Biochemist: What are the two sequences?

Structural biologist: The target is a thioredoxin family protein from Gammaproteobacteria: MSCALLALTLAASPAAGADDELLRALPAYATAFDTGRDPQADLVAARAGAAAAGHRVLVMVGGDWCVWCFLLDRHLKMDPEAARLFYGGFEVLRVYYGDDNTNQDFLARFPEFHLFPHFFVVDSAGSVLASIDADVIIGDARYDTALIRELVHQWGPASR

The starting design is a 79-residue minibinder: QKVKLSKKQKKILRKFFLELFEEKPTKESKKEAYQIMAPIDEKIIKAFKKFPGFDNPFLPKEERKKSLEEFIEALLKSV

Predicted structure:
Amino acid sequence: MSCALLALTLAASPAAGADDELLRALPAYATAFDTGRDPQADLVAARAGAAAAGHRVLVMVGGDWCVWCFLLDRHLKMDPEAARLFYGGFEVLRVYYGDDNTNQDFLARFPEFHLFPHFFVVDSAGSVLASIDADVIIGDARYDTALIRELVHQWGPASR
Amino acid sequence: QKVKLSKKQKKILRKFFLELFEEKPTKESKKEAYQIMAPIDEKIIKAFKKFPGFDNPFLPKEERKKSLEEFIEALLKSV
Repeated sequence: MSCALLALTLAASPAAGADDELLRALPAYATAFDTGRDPQADLVAARAGAAAAGHRVLVMVGGDWCVWCFLLDRHLKMDPEAARLFYGGFEVLRVYYGDDNTNQDFLARFPEFHLFPHFFVVDSAGSVLASIDADVIIGDARYDTALIRELVHQWGPASR
Repeated sequence: QKVKLSKKQKKILRKFFLELFEEKPTKESKKEAYQIMAPIDEKIIKAFKKFPGFDNPFLPKEERKKSLEEFIEALLKSV
């Protein structure tokens, strides 16, 4: 990593609104829990995006009812580095779970989970590599960018 | 750290958590809530640990609604 690239990154990254431009470039399945989307089709698209980027898919299960999903979104909005790590280190796929749609046909193929949000790491071939509770990226009382960095470092790259 | 919320700020938070429960938060209500919530995260978490049921979709909606009211009361009493 050259110092010139690091300096350009720091100079080119506006403090406010950097997450707005980043979010606008993301596929719709990455930024919203949409009860009307087909998560099976979305996973096909997410796997293709992950393969192209040399990353894995991070499936995030939750909904707009979910406080810790809202708190993650707040953290990503308030900390541009966290947003860059999270959306730049994974192909993120949000899958709705709740009263309007349990997505059981899709979710039944994954390990059981009981808390929200929940994460699955899926490689570009479709294998489920990990089942991760959100608390692995939550510090003492809030989401923690250093823990997000560790999650991305461990699981984001498609290294074998 | 002691944070006291105004009557208006408490009304905004109550409205926000009711909207979140109904899955109808707006961009405006999220923006207002973000700023009010940032200095009181530990109180939010303390209230959530006492009354977490509203955030559990495996529970019947009536139990979730009761838990939501208890969570809101505990949170707003603490701020």

Biochemist: Where do they meet?

Structural biologist: On the target, a loop carrying Asp64, Trp65 and Cys66 leads into a helix presenting Val67, Trp68, Phe70 and Arg74. Neighboring loops add Tyr97, Asp99, His114, Phe116 and Ala141, so exposed hydrophobic side chains lie among charged ones. All structures and binding outcomes here are computed, not measured. Each candidate is compared with the parent sequence, the best design up to that point.

Biochemist: Take arginine in place of Lys30 and valine in place of Tyr34, in the binder's second helix.

Structural biologist: That candidate is far less likely to bind, by the model. Both original residues rest against the target's Phe70, and Tyr34 also reaches Arg74 and Lys77. Valine probably cannot span that surface, but there is no reliable placement to check, and either substitution could be responsible.

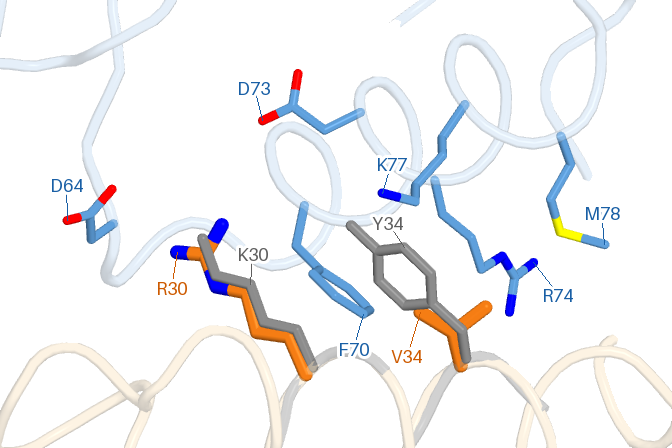
Arg30 and Val34 overlaid on the parent pose near Phe70, Arg74 and Lys77, with old side chains gray, new ones orange and target residues blue. These views use one predicted model apiece and draw its polar contacts as dashes; some don't hold up in repeat predictions, and the text doesn't count them.

Biochemist: What about serine in place of Ala38 and alanine in place of Asp41?

Structural biologist: It underperforms badly in silico. Ala38 only grazes the target's Arg74 and Met78, while Asp41, in the third helix, forms a salt bridge with Arg74. Alanine cannot pair with that charge, a plausible cost, though the new arrangement is uncertain.

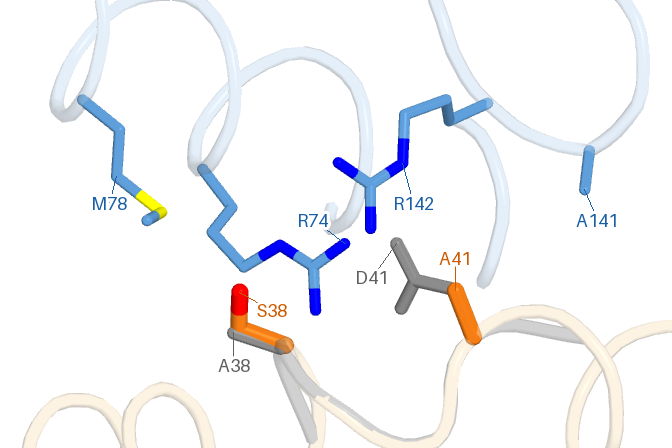
Ser38 and Ala41 overlaid on the parent pose near the target's Arg74 and Met78.

Biochemist: And asparagine in place of Glu23 with leucine in place of Asp55, both in loops?

Structural biologist: By the model, binding becomes much less likely. In the parent sequence, Glu23 hydrogen-bonds to the target's Tyr96, and Asp55 to the backbone of Val67. A leucine side chain cannot make such a bond, which may matter, but no dependable complex emerges.

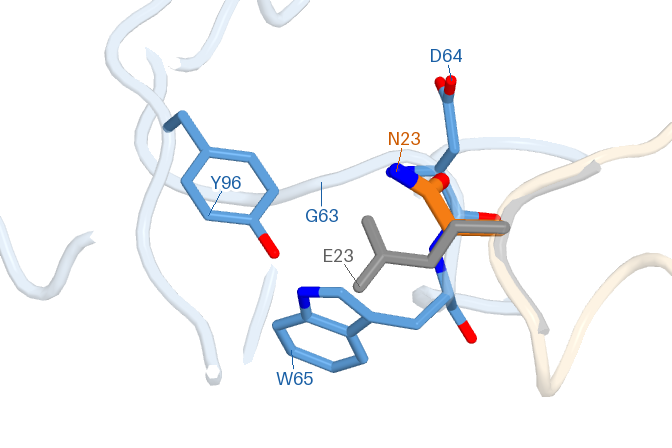
Asn23 overlaid on the parent pose near the target's Asp64, Trp65 and Tyr96.

Biochemist: Suppose we have methionine in place of Leu20 and phenylalanine in place of Lys30.

Structural biologist: The pair underperforms by a wide margin in silico. Leu20, in the first helix, sits against the target's Val67, and Lys30 against Phe70. Both replacements could suit hydrophobic neighbors, so the old contacts don't explain the result, and the new ones are unresolved.

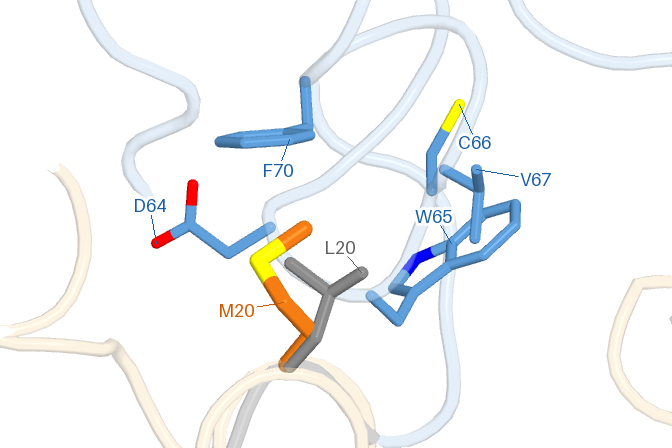
Met20 overlaid on the parent pose near the target's Val67 and Phe70.

Biochemist: How does aspartate in place of Glu23 fare with methionine in place of Asp55?

Structural biologist: It is far less likely to bind, by the model. Asp23 keeps the bond to the target's Tyr96 and adds backbone hydrogen bonds to Asp64 and Trp65, but its charge now lies near Asp64 as well as Asp100. Met55 loses both the Val67 hydrogen bond and the Trp65 contact. Repulsion and lost anchoring may outweigh the gains.

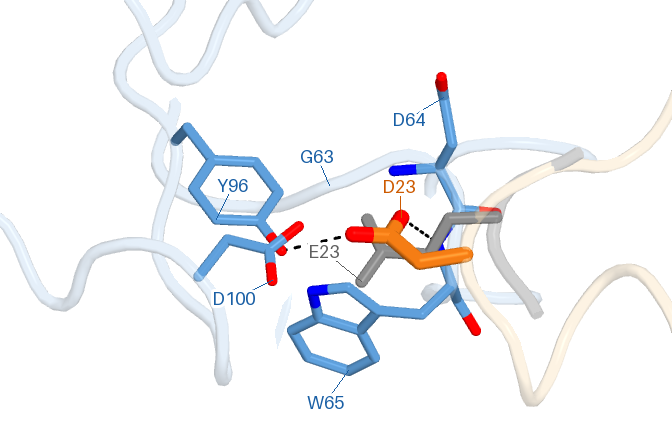
Asp23 beside the target's Asp64, Trp65, Tyr96 and Asp100.

Biochemist: What happens with glycine in place of Glu23 and leucine in place of Ala38?

Structural biologist: This candidate outperforms the parent sequence in silico and replaces it. Gly23 gives up the bond to the target's Tyr96 and merely brushes Asp64 and Trp65, but removes a negative charge near Asp100. Leu38 nestles against Arg74 and Met78 and gains a hydrogen bond, involving backbone, with Arg142. The binder's Asp41 now meets Arg142 too, and its Phe48 reaches Val67. Less repulsion and fuller packing could both contribute.

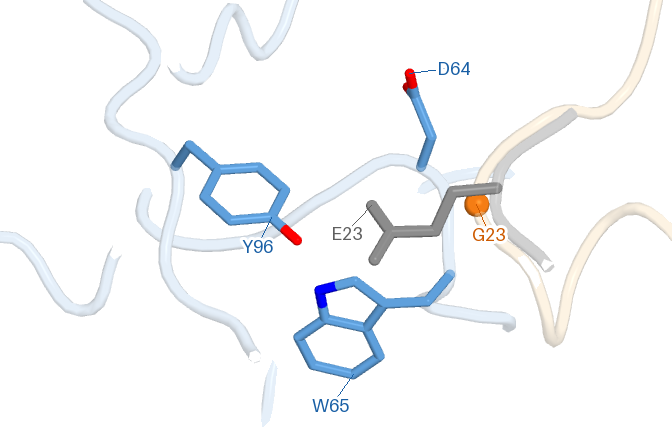
Gly23 beside the target's Asp64, Trp65 and Tyr96.

Biochemist: From there, what of isoleucine in place of Tyr34 and glutamate in place of Asp55?

Structural biologist: In silico, it underperforms heavily. Ile34 keeps the target's Phe70 and Arg74 but loses Lys77. Glu55 preserves aspartate's contacts, hydrogen bond included, while Val67 exchanges the binder's Phe48 for Phe17. Tyrosine's reach may matter, but such modest shifts don't fully explain the drop.

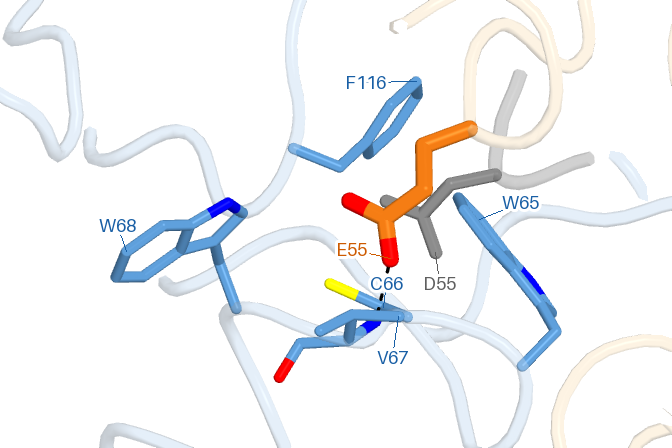
Glu55 beside the target's Trp65, Cys66 and Val67.

Biochemist: Consider isoleucine in place of Met37 and tyrosine in place of Asp55.

Structural biologist: Binding is much less likely, by the model. Met37, in the second helix, normally lies against the target's Phe70. Branched isoleucine may fit there poorly, and tyrosine may crowd aspartate's spot beside Val67, but the predicted placement is too uncertain to tell.

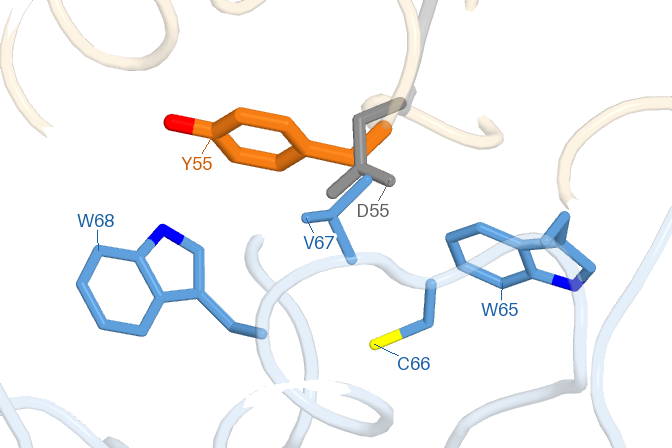
Tyr55 near the target's Trp65, Cys66 and Val67.

Biochemist: And valine in place of Asp41 with methionine in place of Pro57?

Structural biologist: That combination falls far short, underperforming in silico with no trustworthy complex. Asp41 pairs with the target's Arg74 and Arg142 in the parent sequence, and Pro57 tucks among Trp65, Tyr97 and Phe116. Valine forfeits the charge, and methionine probably loosens a loop that proline stiffens.

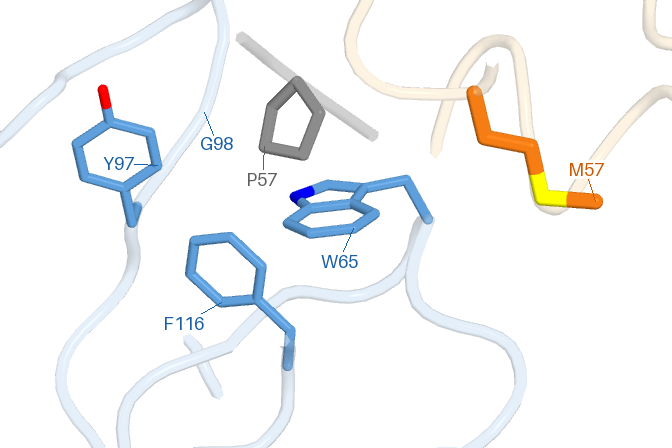
Met57 overlaid on the parent pose near the target's Trp65, Tyr97 and Phe116.

Biochemist: What about tyrosine in place of both Phe58 and Arg64 in the binder?

Structural biologist: By the model, it is far less likely to bind. The loop residue Phe58 meets the target's Tyr97, His114 and Phe116, while Arg64, in the fourth helix, forms a salt bridge with Asp99. That bridge becomes impossible, and a hydroxyl at 58 may be awkward to bury, though the fit is unresolved.

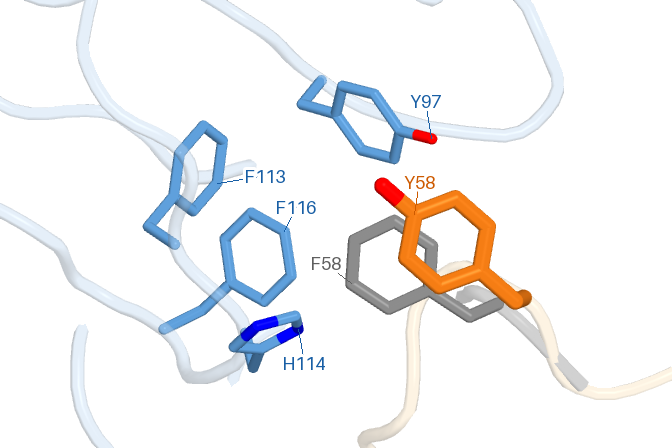
Tyr58 overlaid on the parent pose near the target's Tyr97, His114 and Phe116.

Biochemist: Take arginine in place of Asp41 and glutamine in place of Lys61.

Structural biologist: It underperforms severely in silico. The binder docks differently, with Arg41 contacting the target's Trp65 and pairing with Asp99. The charge reversal probably disfavors the old spot beside Arg74 and Arg142. Lys61, in the fourth helix, only skims Asp99, and Gln61 makes no consistent contact.

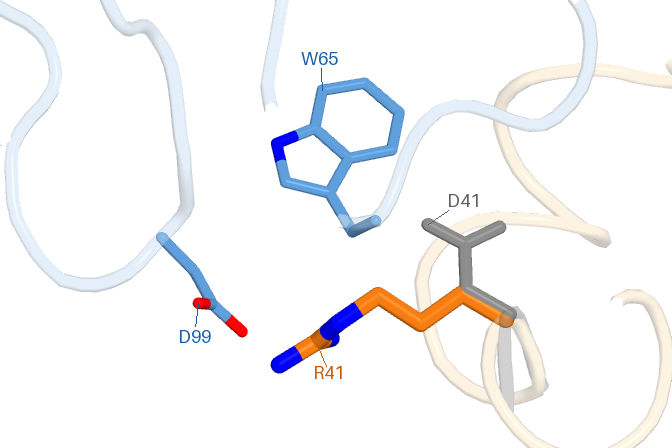
Arg41 near the target's Trp65 and Asp99, with the old binder overlaid on the new pose.

Biochemist: How about arginine in place of Met37 and glutamate in place of Lys61?

Structural biologist: This one is much less likely to bind, by the model, and has no well-defined position. In the parent arrangement, Arg37 would put a positive charge by the target's Phe70 and Arg74, and Glu61 a negative one near Asp99. Either could be unwelcome.

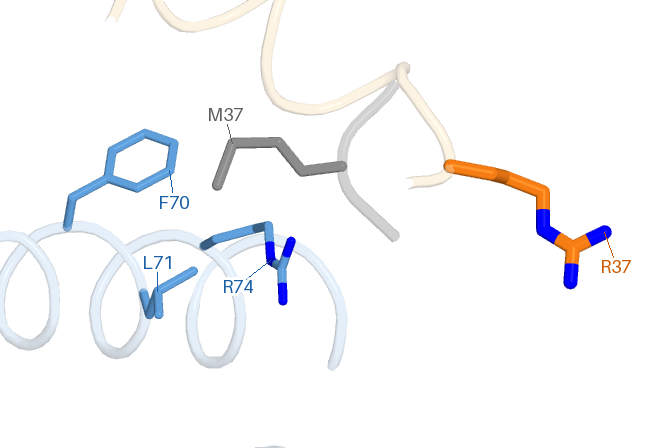
Arg37 overlaid on the parent pose near the target's Phe70, Leu71 and Arg74.

Biochemist: And leucine in place of Lys30 with phenylalanine in place of Leu38?

Structural biologist: In silico, the candidate underperforms greatly. Lys30 borders the target's Phe70, and Leu38 fits against Arg74 and Met78. A rigid ring may be too bulky at 38, or leucine a poor stand-in for lysine's long chain; no credible complex is available to decide.

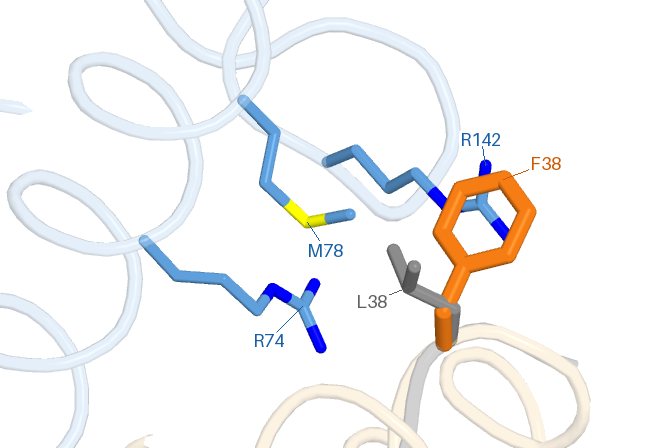
Phe38 overlaid on the parent pose near the target's Arg74, Met78 and Arg142.

Biochemist: What does methionine in place of Pro25 do alongside isoleucine in place of Asp55?

Structural biologist: They make binding far less likely, by the model, and leave the docking uncertain. Pro25 hardly reaches the target's Asp64, but may shape its own loop. Isoleucine's side chain cannot reproduce the Asp55 hydrogen bond to Val67.

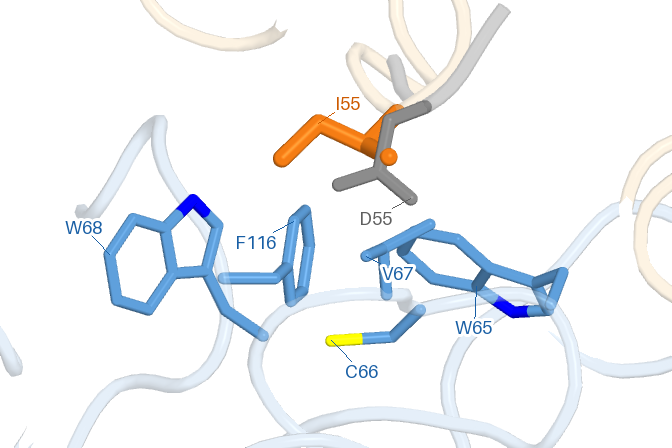
Ile55 near the target's Trp65, Cys66 and Val67.

Biochemist: Suppose tyrosine in place of Phe16, in the first helix, with isoleucine in place of Asp41.

Structural biologist: It underperforms sharply in silico, without a reliable structure for the complex. Phe16 lies against the target's Phe70, where tyrosine would add a polar group. Ile41 would leave Arg74 and Arg142 without their acidic partner, a likely penalty.

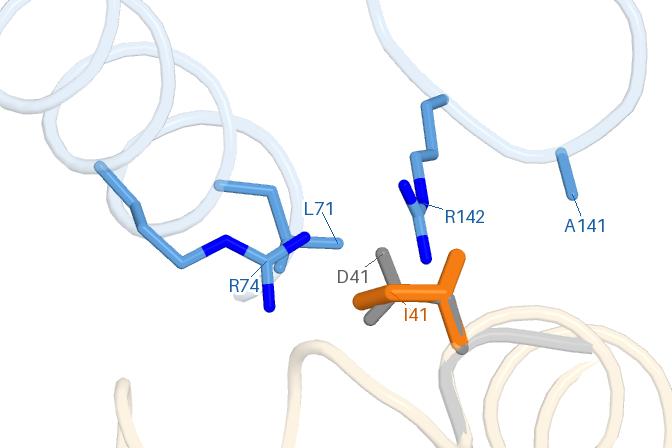
Ile41 overlaid on the parent pose near the target's Arg74 and Arg142.

Biochemist: What about valine in place of Ile45 and histidine in place of Phe48, in the third helix?

Structural biologist: This candidate is more likely to bind, by the model, and becomes the parent sequence. Val45 keeps isoleucine's contacts with the target's Trp68 and Ala141, whereas His48 only brushes Val67 and Trp68, which phenylalanine pressed against. The binder's Pro25 settles against Asp64, and Asp55 loses Cys66. Smaller side chains may let the helix seat better, though the contacts offer no clear explanation.

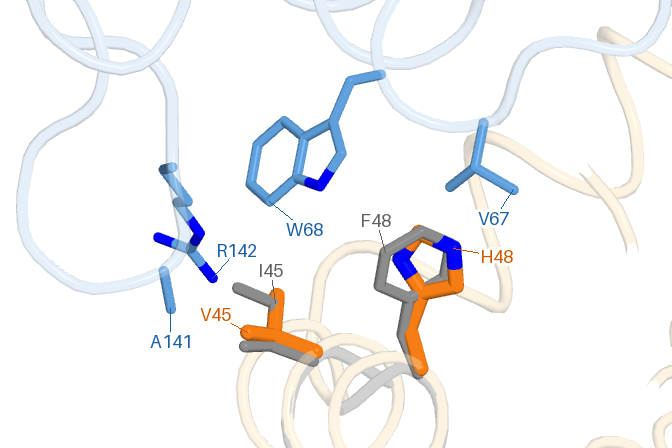
Val45 and His48 beside the target's Val67, Trp68 and Ala141.

Biochemist: And leucine in place of both Pro57 and Phe58?

Structural biologist: It underperforms in silico. Leu57 retains proline's partners and adds the target's Gly98, but Leu58 keeps only His114, losing Tyr97 and Phe116. The binder's Glu42 gains Ala141, while Asp55 lets go of Val67, hydrogen bond included, and Pro25 leaves Asp64. Proline and an aromatic ring seem to hold this loop better.

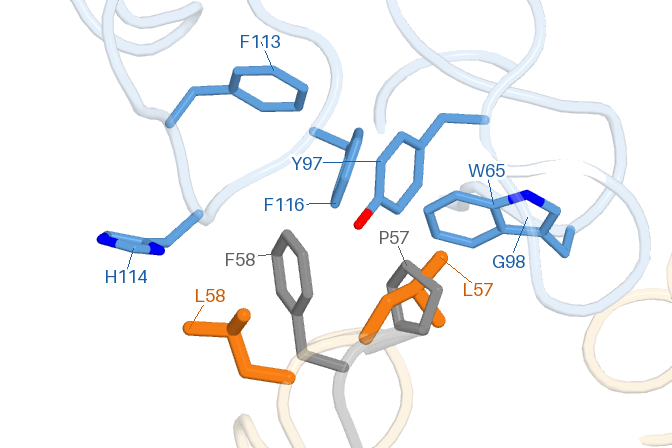
Leu57 and Leu58 beside the target's Trp65, Tyr97, His114 and Phe116.

Biochemist: Consider tyrosine in place of Phe16 with threonine in place of the binder's Arg64.

Structural biologist: By the model, that is far less likely to bind, and its placement is unclear. Threonine cannot maintain the salt bridge to the target's Asp99, and the hydroxyl may again disturb the Phe70 contact. Neither substitution appears alone, so their effects remain entangled.

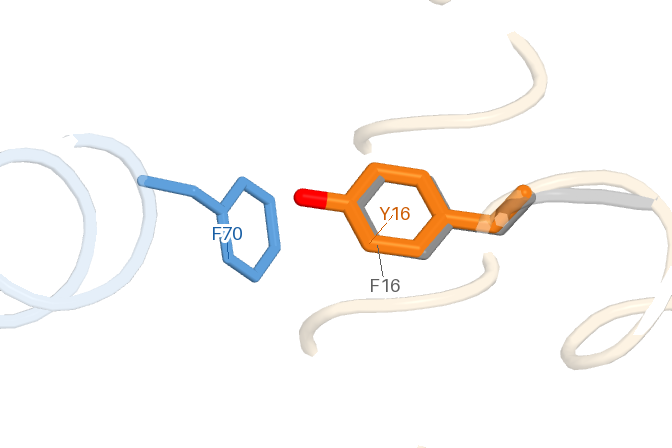
Tyr16 overlaid on the parent pose near the target's Phe70.

Biochemist: How does tyrosine in place of Leu20 fare with aspartate in place of Tyr34?

Structural biologist: It underperforms by a long way in silico. Tyr20 hydrogen-bonds to the backbone of the target's Asp64 and Cys66 and reaches Phe70, but loses leucine's Val67 contact. Asp34 forms salt bridges with Arg74 and Lys77, and the binder's Glu42 with Arg142. However, positions 30 and 34 both leave Phe70, and Leu38 loses its bond to Arg142. The new polar contacts apparently don't repay the lost packing.

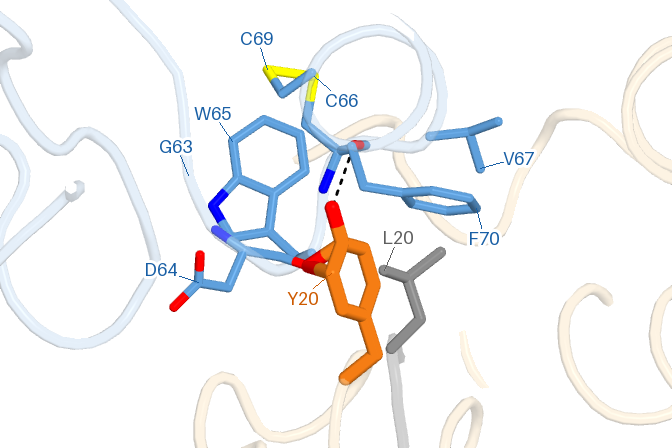
Tyr20 beside the target's Asp64, Cys66, Val67 and Phe70.

Biochemist: Which design comes out best overall?

Structural biologist: The one carrying Gly23, Leu38, Val45 and His48. It has a confidently predicted interface and far outperforms the starting design in silico: QKVKLSKKQKKILRKFFLELFEGKPTKESKKEAYQIMLPIDEKIVKAHKKFPGFDNPFLPKEERKKSLEEFIEALLKSV

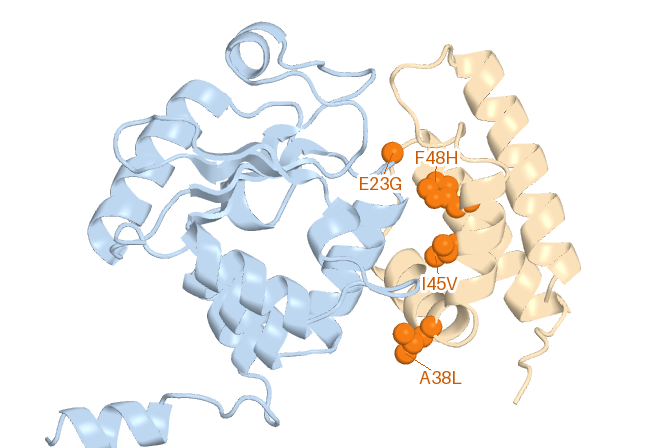
The final complex, with the target pale blue, the binder pale orange and side chains that differ from the start as orange spheres.

Biochemist: So what does this target want from a binder?

Structural biologist: The predictions favor broad hydrophobic coverage with a few well-placed charges, though paired substitutions make each position's role an inference. The binder's Phe16, Lys30, Tyr34 and Met37 surround the target's Phe70 with rings and long chains. Leu20 and Phe54 cover Val67, Leu38 meets Arg74 and Met78, and compact Val45 meets Trp68. Rigid Pro57 and aromatic Phe58 fit the patch around Tyr97 and Phe116.

The favored polar anchors are aspartate at 41 for the target's Arg74 and Arg142, aspartate at 55 for the Val67 backbone, and arginine at 64 for Asp99. Position 48 can do without phenylalanine. The predictions argue against an acid at 23 near the target's aspartates, hydrophobic replacements for the anchors, and trading coverage of Phe70 for extra salt bridges.